Scientist: The target is a peptidase C39-like domain-containing protein from Bacteroidota, possibly just one domain of it. The site is a patch of strands and loops at the edge of a helix, and the binder is an antibody Fv.

Target: MKPIITIDHRVQLFAQPTDMTCWSAATTMLFGNRMSVGAGGARLSRRGGLNGSYQNIGAFARAHGLTIHAPQSWHVHRLIELLRNGPVVMMGHRPTGHAVVIGAVESDGTPERTYLKIFDPWPVNSGLIRRRMPYDVMMRKYPMTTRYMLQRPGAVRSHSFSENLFSGTFSN

Starting design: VH: QVQLVQSGAEVKKPGSSVKVSCKASGYTFTDSEYHWVRQAPGQGLEWIGYIVYGFGVIEYNQKFKDKATITADESTNTAYMELSSLRSEDTAVYYCARNYNYLSYWGQGTLVTVSS VL: DIQMTQSPSTLSASVGDRVTITCSASSSVNNLHWYQQKPGKAPKLLIYTVSNRASGVPARFSGSGSGTEFTLTISSLQPDDFATYYCHQEGFRSDTFGQGTKVEVK

The predicted pose of the binder on its target:
Amino acid sequence: MKPIITIDHRVQLFAQPTDMTCWSAATTMLFGNRMSVGAGGARLSRRGGLNGSYQNIGAFARAHGLTIHAPQSWHVHRLIELLRNGPVVMMGHRPTGHAVVIGAVESDGTPERTYLKIFDPWPVNSGLIRRRMPYDVMMRKYPMTTRYMLQRPGAVRSHSFSENLFSGTFSN
Amino acid sequence: QVQLVQSGAEVKKPGSSVKVSCKASGYTFTDSEYHWVRQAPGQGLEWIGYIVYGFGVIEYNQKFKDKATITADESTNTAYMELSSLRSEDTAVYYCARNYNYLSYWGQGTLVTVSS
Amino acid sequence: DIQMTQSPSTLSASVGDRVTITCSASSSVNNLHWYQQKPGKAPKLLIYTVSNRASGVPARFSGSGSGTEFTLTISSLQPDDFATYYCHQEGFRSDTFGQGTKVEVK
């Protein structure tokens, strides 16, 4: 039996202000901002949803300095790898898609013993945190035809340190 | 609209057990958390645990792990909590609460009195 | 296991007073709620997720804070506000309530 891994990032819930702005609110949670992030030149639908083409999601990610991971089988081990670098926006393709933040995982490496903390910017003006959602339930509850993962570039390794000389150096 | 109706007050002897029910009516979400919270006379709120029967998840406060058993019957929209090996310090009002938007719905409470 | 400590335990106040109740966590919490309870009644949600008023809660109630320190404020106390107030943290595995703050007439 493999050891249990726990990753639990500080994420502050940010609710979407309108029905179609989950993409903005979920992404805002990655930065900890109190103001919604904008489209940054990416194309929106007439109702304000983010256009789901790979080129457009890529433009959105680039505008905010985010790493984009294309749709793939998001096996438990791969998800844990992403979460070691920070919270992750899981974004589905429109019109049936949604965007949420995965902020925590507890897992022994198997789907059956993997639980996730989901920061959902919906309902409008409220949002919802779903703790300890089983992995298989998450995969069914957020039925996306494509699943992009967006993330801030991994933090440069922080030492617990009093040495000031090289802090904040160079993933830049 | 959701309403939670709990079973009636119970008077029990030390060493016995009791099963409190909490029936939900109105629209319910199967991924909602159903919590149990107790309040001893003159005391504060104490969290016991929760169940999510749509997920098949049950979590307990470690203090109550060997005292309380939380179950549910999805077909009747009823959650249950059984308390075993009752002692006088288990005398309290026991609330069920449904977590959709942060414990927004509370039952009326069930007084369990444990006395010889 | 996160402990939640409220301050003060009891507070005497008059109608019109500004009332401040604090809640301190033993470690950082991401999600914190406030409840009001009157004798013989179930608790009622006031503030969810630190600062959001629940439906029907008057604007005189506000919440703030982050990390380990959180505050409930009643800007101008009304007769209906004499009650006991609880903070509640929602953790990854388990929940914790503060011990309560009774607000009573001076």

How should I read the results?

Colleague: Every structure and outcome is a computed prediction, with no experiment to confirm it. Numbering is sequential along each chain. Residues marked heavy or light are the antibody's, and the rest are the target's.

Scientist: What does heavy E33D do? Heavy Glu33 forms a salt bridge with Arg131.

Colleague: By the model, the variant is about as likely to bind, so the starting design remains the baseline. The shorter acid still reaches Arg131.

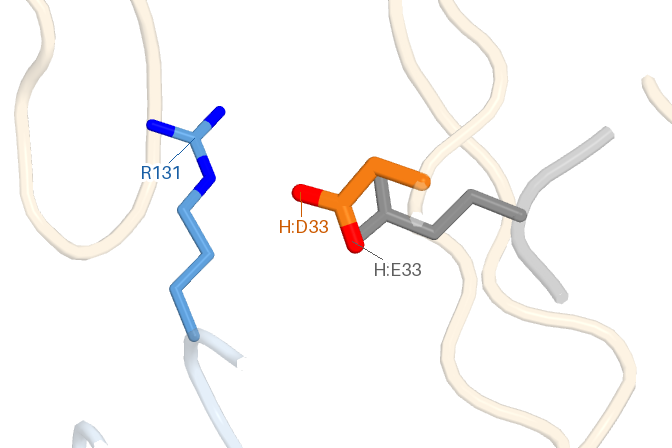
Heavy E33D beside Arg131, with the old side chain gray, the new one orange and target residues blue. Dashes in these pictures mark polar contacts in a single prediction; the text follows the consensus of the predictions, so the two can differ.

Scientist: And heavy Y50S + light F92L + light R93Y? Heavy Tyr50 rests on Arg131, light Phe92 lies across Ala104 to Glu106, Leu116, Lys117 and Arg132, and light Arg93 pairs with Glu106.

Colleague: Predicted binding becomes far less likely, and the model finds no reliable placement. Losing two well-packed rings and a salt bridge could explain that, but no single change can be blamed.

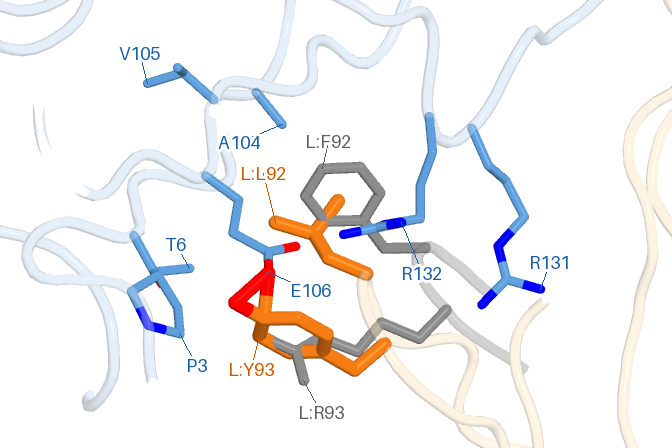
Light F92L + light R93Y, with Ala104, Val105, Glu106, Arg131 and Arg132.

Scientist: What about heavy V52I + heavy F55Y + light N30D? Heavy Val52 has no steady contact, heavy Phe55 covers Met133, Pro134 and Val137, and light Asn30 grazes His9 to Val11 and Lys117.

Colleague: The model rates this more likely to bind, making it the baseline. Heavy Ile52 brushes Arg131, heavy Tyr55 covers the same hydrophobic patch, and light Asp30 settles against Arg10. An acid plausibly suits that basic spot, though the three share the credit.

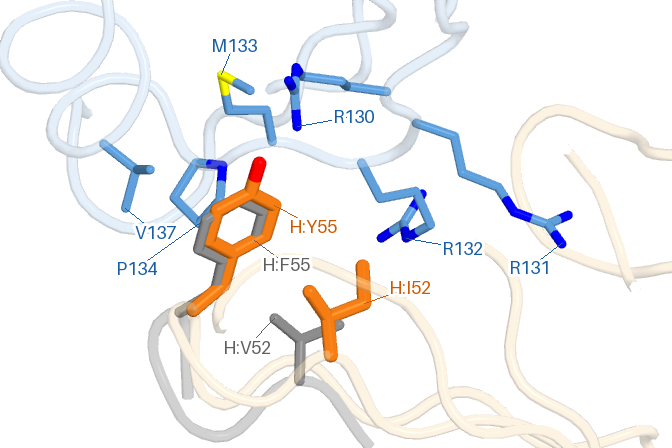
Heavy F55Y + heavy V52I, with Arg130 to Pro134 and Val137.

Scientist: Heavy Asp31 starts out paired with Arg130 and Lys141, and light Asp95 with Arg131. What comes of heavy D31R + light D95L?

Colleague: It is much less likely to bind, by the model, and has no dependable pose. Removing two acids and adding a positive charge probably clashes with this basic surface.

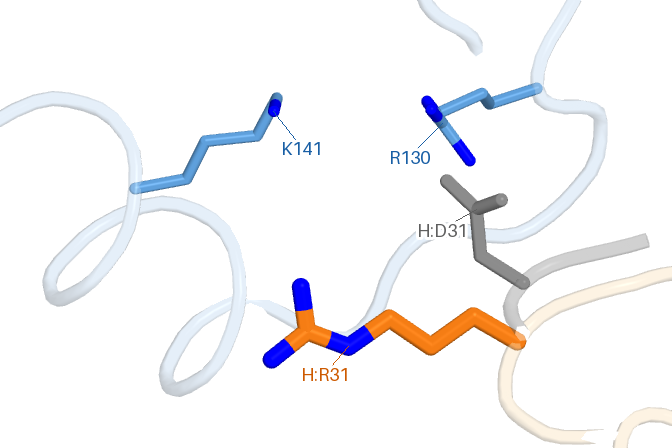
Heavy D31R, with Arg130 and Lys141.

Scientist: Heavy Asn101 only skims Ser126 to Leu128. How does heavy N101K fare?

Colleague: Binding is more likely in the model, and the change joins the baseline. The lysine just skims Ser126 and Leu128, so its contacts don't explain the gain.

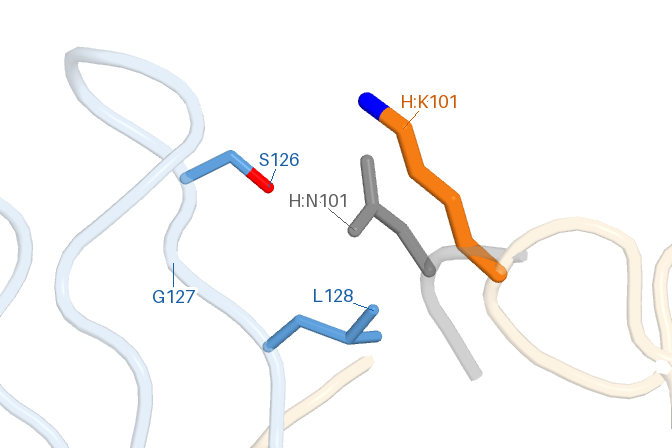
Heavy N101K, with Ser126, Gly127 and Leu128.

Scientist: And heavy Y50R, replacing the ring against Arg131?

Colleague: The predicted chance of binding falls sharply. Heavy Arg50 still lies against Arg131, probably repelling it, and light Gly91 loses its backbone hydrogen bond to that residue.

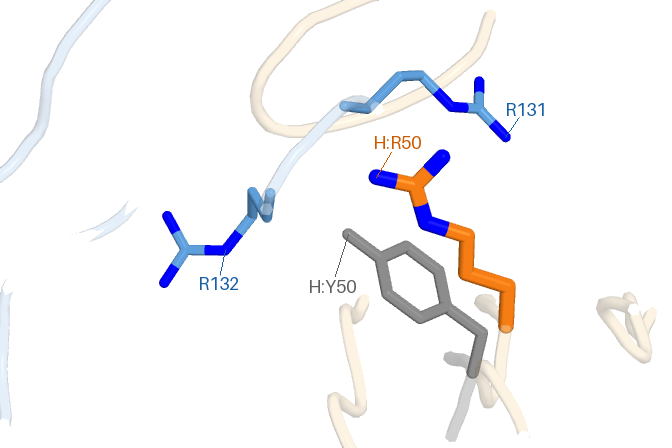
Heavy Y50R, with Arg131 and Arg132.

Scientist: Heavy Glu59 makes a salt bridge to Arg132. What happens with heavy E59K?

Colleague: The model finds it far less likely to bind. The lysine sits against Arg132, presumably turning attraction into repulsion.

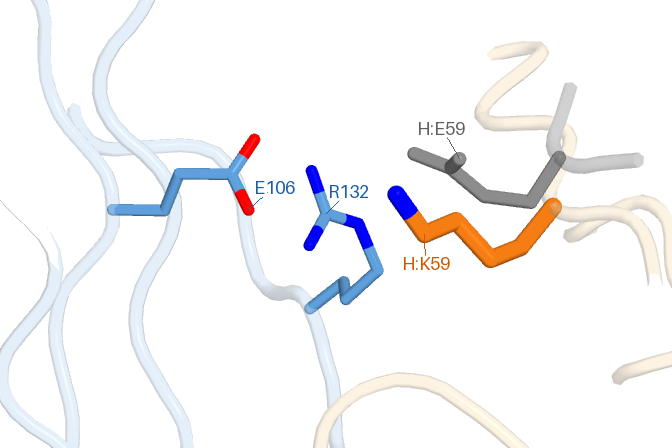
Heavy E59K, with Glu106 and Arg132.

Scientist: Take heavy E33Y + heavy K101Q. Heavy Glu33 pairs with Arg131, while heavy Lys101 grazes Ser126 and Leu128.

Colleague: The modelled likelihood hardly moves, and the baseline stands. Heavy Tyr33 lies on Arg131 and hydrogen-bonds to its backbone, and heavy Gln101 brushes Pro123. The ring may replace the salt bridge, or the two changes may offset each other.

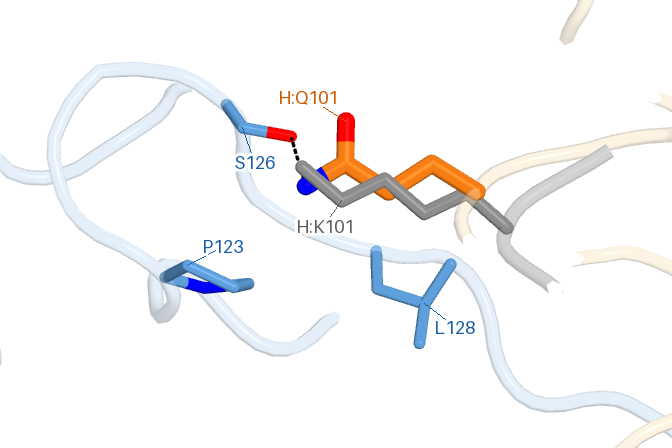
Heavy K101Q, with Pro123, Ser126 and Leu128.

Scientist: What of light V29I, where the valine has no lasting target contact?

Colleague: That is more likely to bind, by the model, and is carried forward. The isoleucine only grazes Arg10, and light Asp30 loses a hydrogen bond to the Val11 backbone, so the contacts offer little explanation. Perhaps the larger side chain steadies its loop.

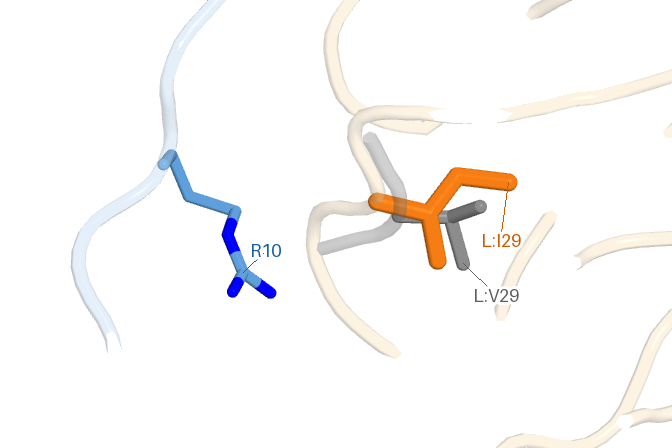
Light V29I beside Arg10.

Scientist: Light Asp30 now forms salt bridges with Arg10 and Lys117 and touches Phe119. What does light D30N do?

Colleague: It makes predicted binding much less likely. The asparagine touches Arg10 and hydrogen-bonds to the Asp8 backbone, but the pose shifts and light Ser28 lets go of Arg10. With the two side chains so similar in shape, the lost charge is the likely cause.

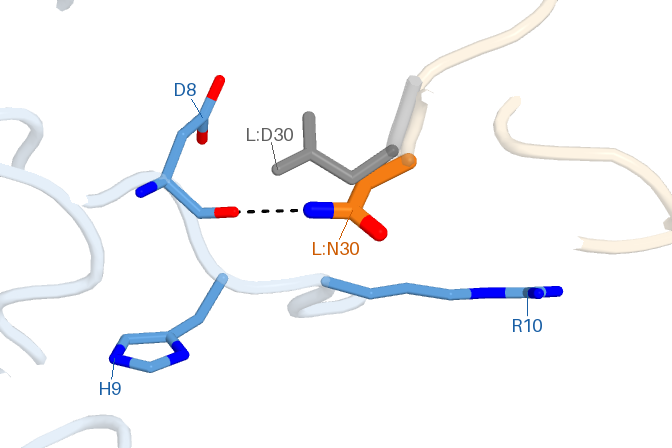
Light D30N with Asp8, His9 and Arg10, the old binder laid onto the new pose.

Scientist: How about light S28G + light N31Y + light D95P? Light Ser28 holds Arg10, light Asn31 rests on Ile129, and light Asp95 pairs with Arg131.

Colleague: By the model, this variant is far less likely to bind. Light Gly28 loses steady contact, light Tyr31 reaches Val11 and Phe119, and light Pro95 touches Arg131 without a charge. The pose moves, and heavy Glu33 and heavy Tyr50 lose their hold on Arg131, which may be the main cost.

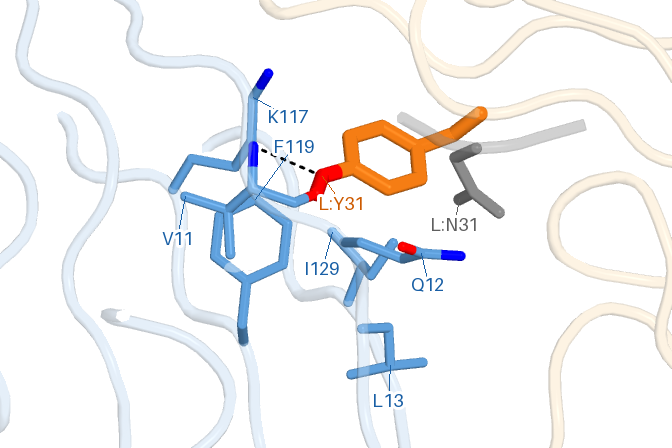
Light N31Y, with Val11 to Leu13, Lys117, Phe119 and Ile129.

Scientist: Light Asn52 just brushes Asn125 and Ser126. And light N52D?

Colleague: Binding looks much less likely in the model. The aspartate finds no steady partner, while light Ser28 loses Arg10 and heavy Tyr55 loses Arg132. An unpaired acid may be costly here, though the reason for such a large drop is unclear.

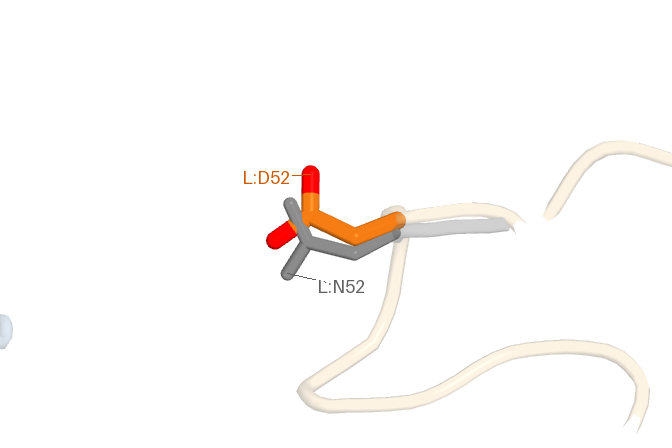
Light N52D, the old binder laid onto the new pose, with no target residue close enough to draw.

Scientist: Consider heavy H35E + heavy Y102L + light D30V. Heavy His35 grazes Arg131, heavy Tyr102 lies on Leu128, and light Asp30 bridges Arg10 and Lys117.

Colleague: The model makes it far less likely to bind. Heavy Glu35 gains a salt bridge to Arg131, but heavy Leu102 loses contact, light Val30 merely rests on Arg10, and the pose shifts. Losing the acid at light 30 could be enough, as light D30N suggests.

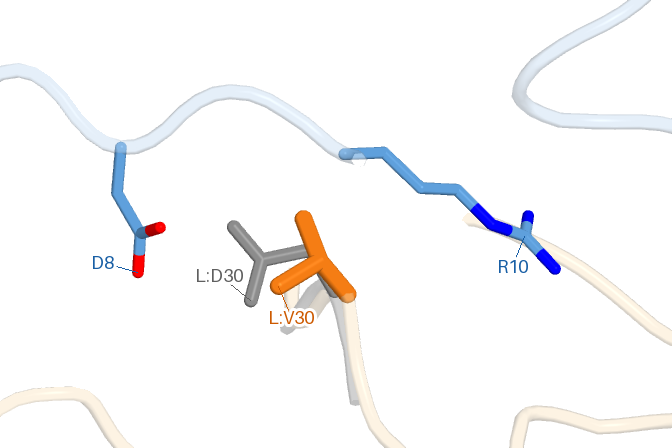
Light D30V with Asp8 and Arg10, the old binder laid onto the new pose.

Scientist: What about heavy N99I + light N52R? Heavy Asn99 has no steady contact, and light Asn52 skims Asn125 and Ser126.

Colleague: This pair is more likely to bind, the model says, and enters the baseline. Light Arg52 lies against Leu13 and Ser126 and hydrogen-bonds to the Ser126 backbone, plausibly thanks to its reach. Heavy Ile99 still has no steady contact, but an indirect contribution is possible.

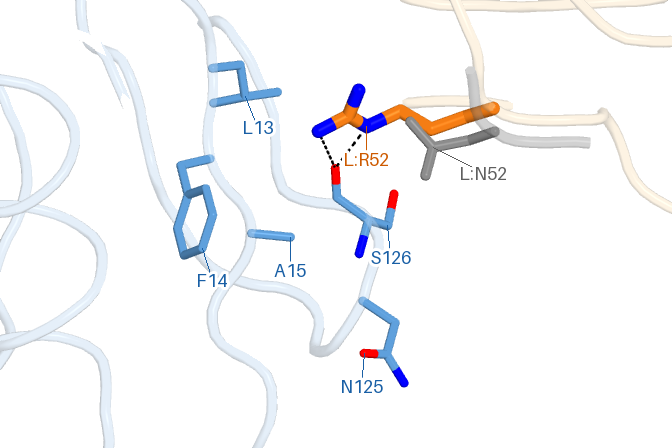
Light N52R, with Leu13 to Ala15, Asn125 and Ser126.

Scientist: And light I29V + light D30N? Light Ile29 grazes Arg10, and light Asp30 holds Arg10, Lys117, Phe119 and the Val11 backbone.

Colleague: Modelled binding is far less likely. Light Val29 brushes Val11 and Gln12, and light Asn30 hydrogen-bonds to Val11, Leu13 and Lys117. Those bonds apparently cannot make up for the lost salt bridges and the return to valine.

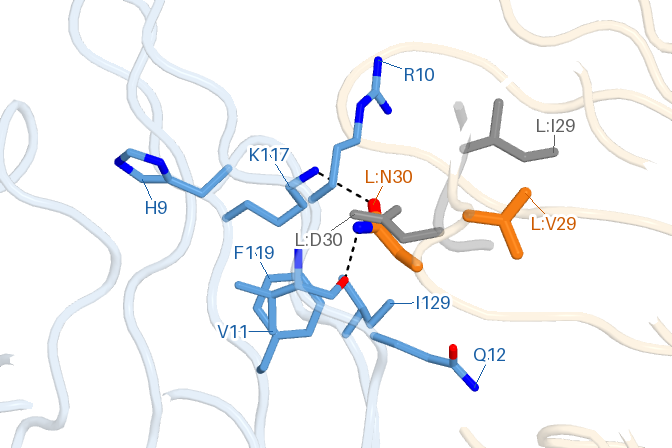
Light D30N + light I29V, with His9 to Gln12, Lys117, Phe119 and Ile129.

Scientist: What does heavy Y50H do, in place of the tyrosine on Arg131?

Colleague: It is less likely to bind, by the model. The histidine keeps the contact and adds a hydrogen bond, but tyrosine's larger, electron-rich ring probably suits an arginine better.

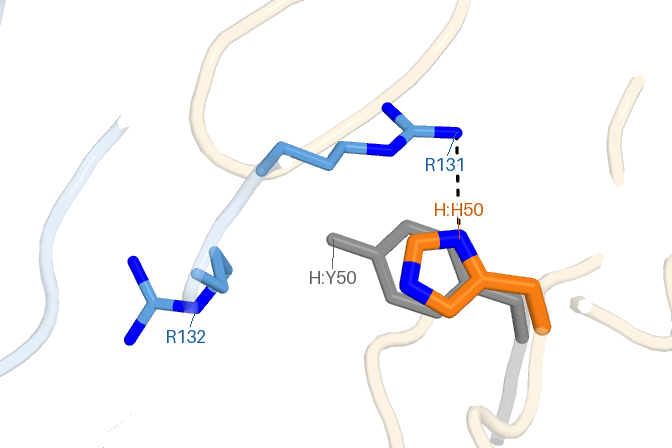
Heavy Y50H, with Arg131 and Arg132.

Scientist: Which design comes out best?

Colleague: The one carrying heavy V52I + F55Y + N99I + N101K and light V29I + N30D + N52R. By the model, it is far more likely to bind than the start, and its interface is confidently predicted.

Final design: VH: QVQLVQSGAEVKKPGSSVKVSCKASGYTFTDSEYHWVRQAPGQGLEWIGYIIYGYGVIEYNQKFKDKATITADESTNTAYMELSSLRSEDTAVYYCARIYKYLSYWGQGTLVTVSS VL: DIQMTQSPSTLSASVGDRVTITCSASSSIDNLHWYQQKPGKAPKLLIYTVSRRASGVPARFSGSGSGTEFTLTISSLQPDDFATYYCHQEGFRSDTFGQGTKVEVK

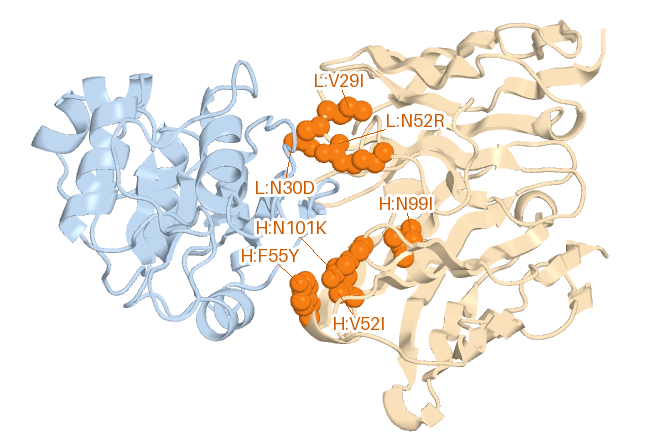
The whole final complex, target pale blue and binder pale orange, with side chains that differ from the start as orange spheres.

Scientist: So what does this target want?

Colleague: The predictions favor acids placed directly against its basic residues, most clearly light Asp30 at Arg10 and Lys117, and heavy Glu59 at Arg132. Heavy Asp31 at Arg130 and light Asp95 at Arg131 fit that pattern, though neither is changed alone. Heavy 33 accepts either acid, and perhaps tyrosine.

They also favor aromatic rings: heavy Tyr50 on Arg131 and, on less direct evidence, heavy Tyr55 over Met133, Pro134 and Val137, and light Phe92 across the strands. Isoleucine is preferred at light 29 and lysine at heavy 101, and arginine appears to suit light 52, near Ser126.

They argue against positive charges at heavy 50 or 59, a smaller ring at heavy 50, a neutral residue at light 30, and an unpaired acid at light 52.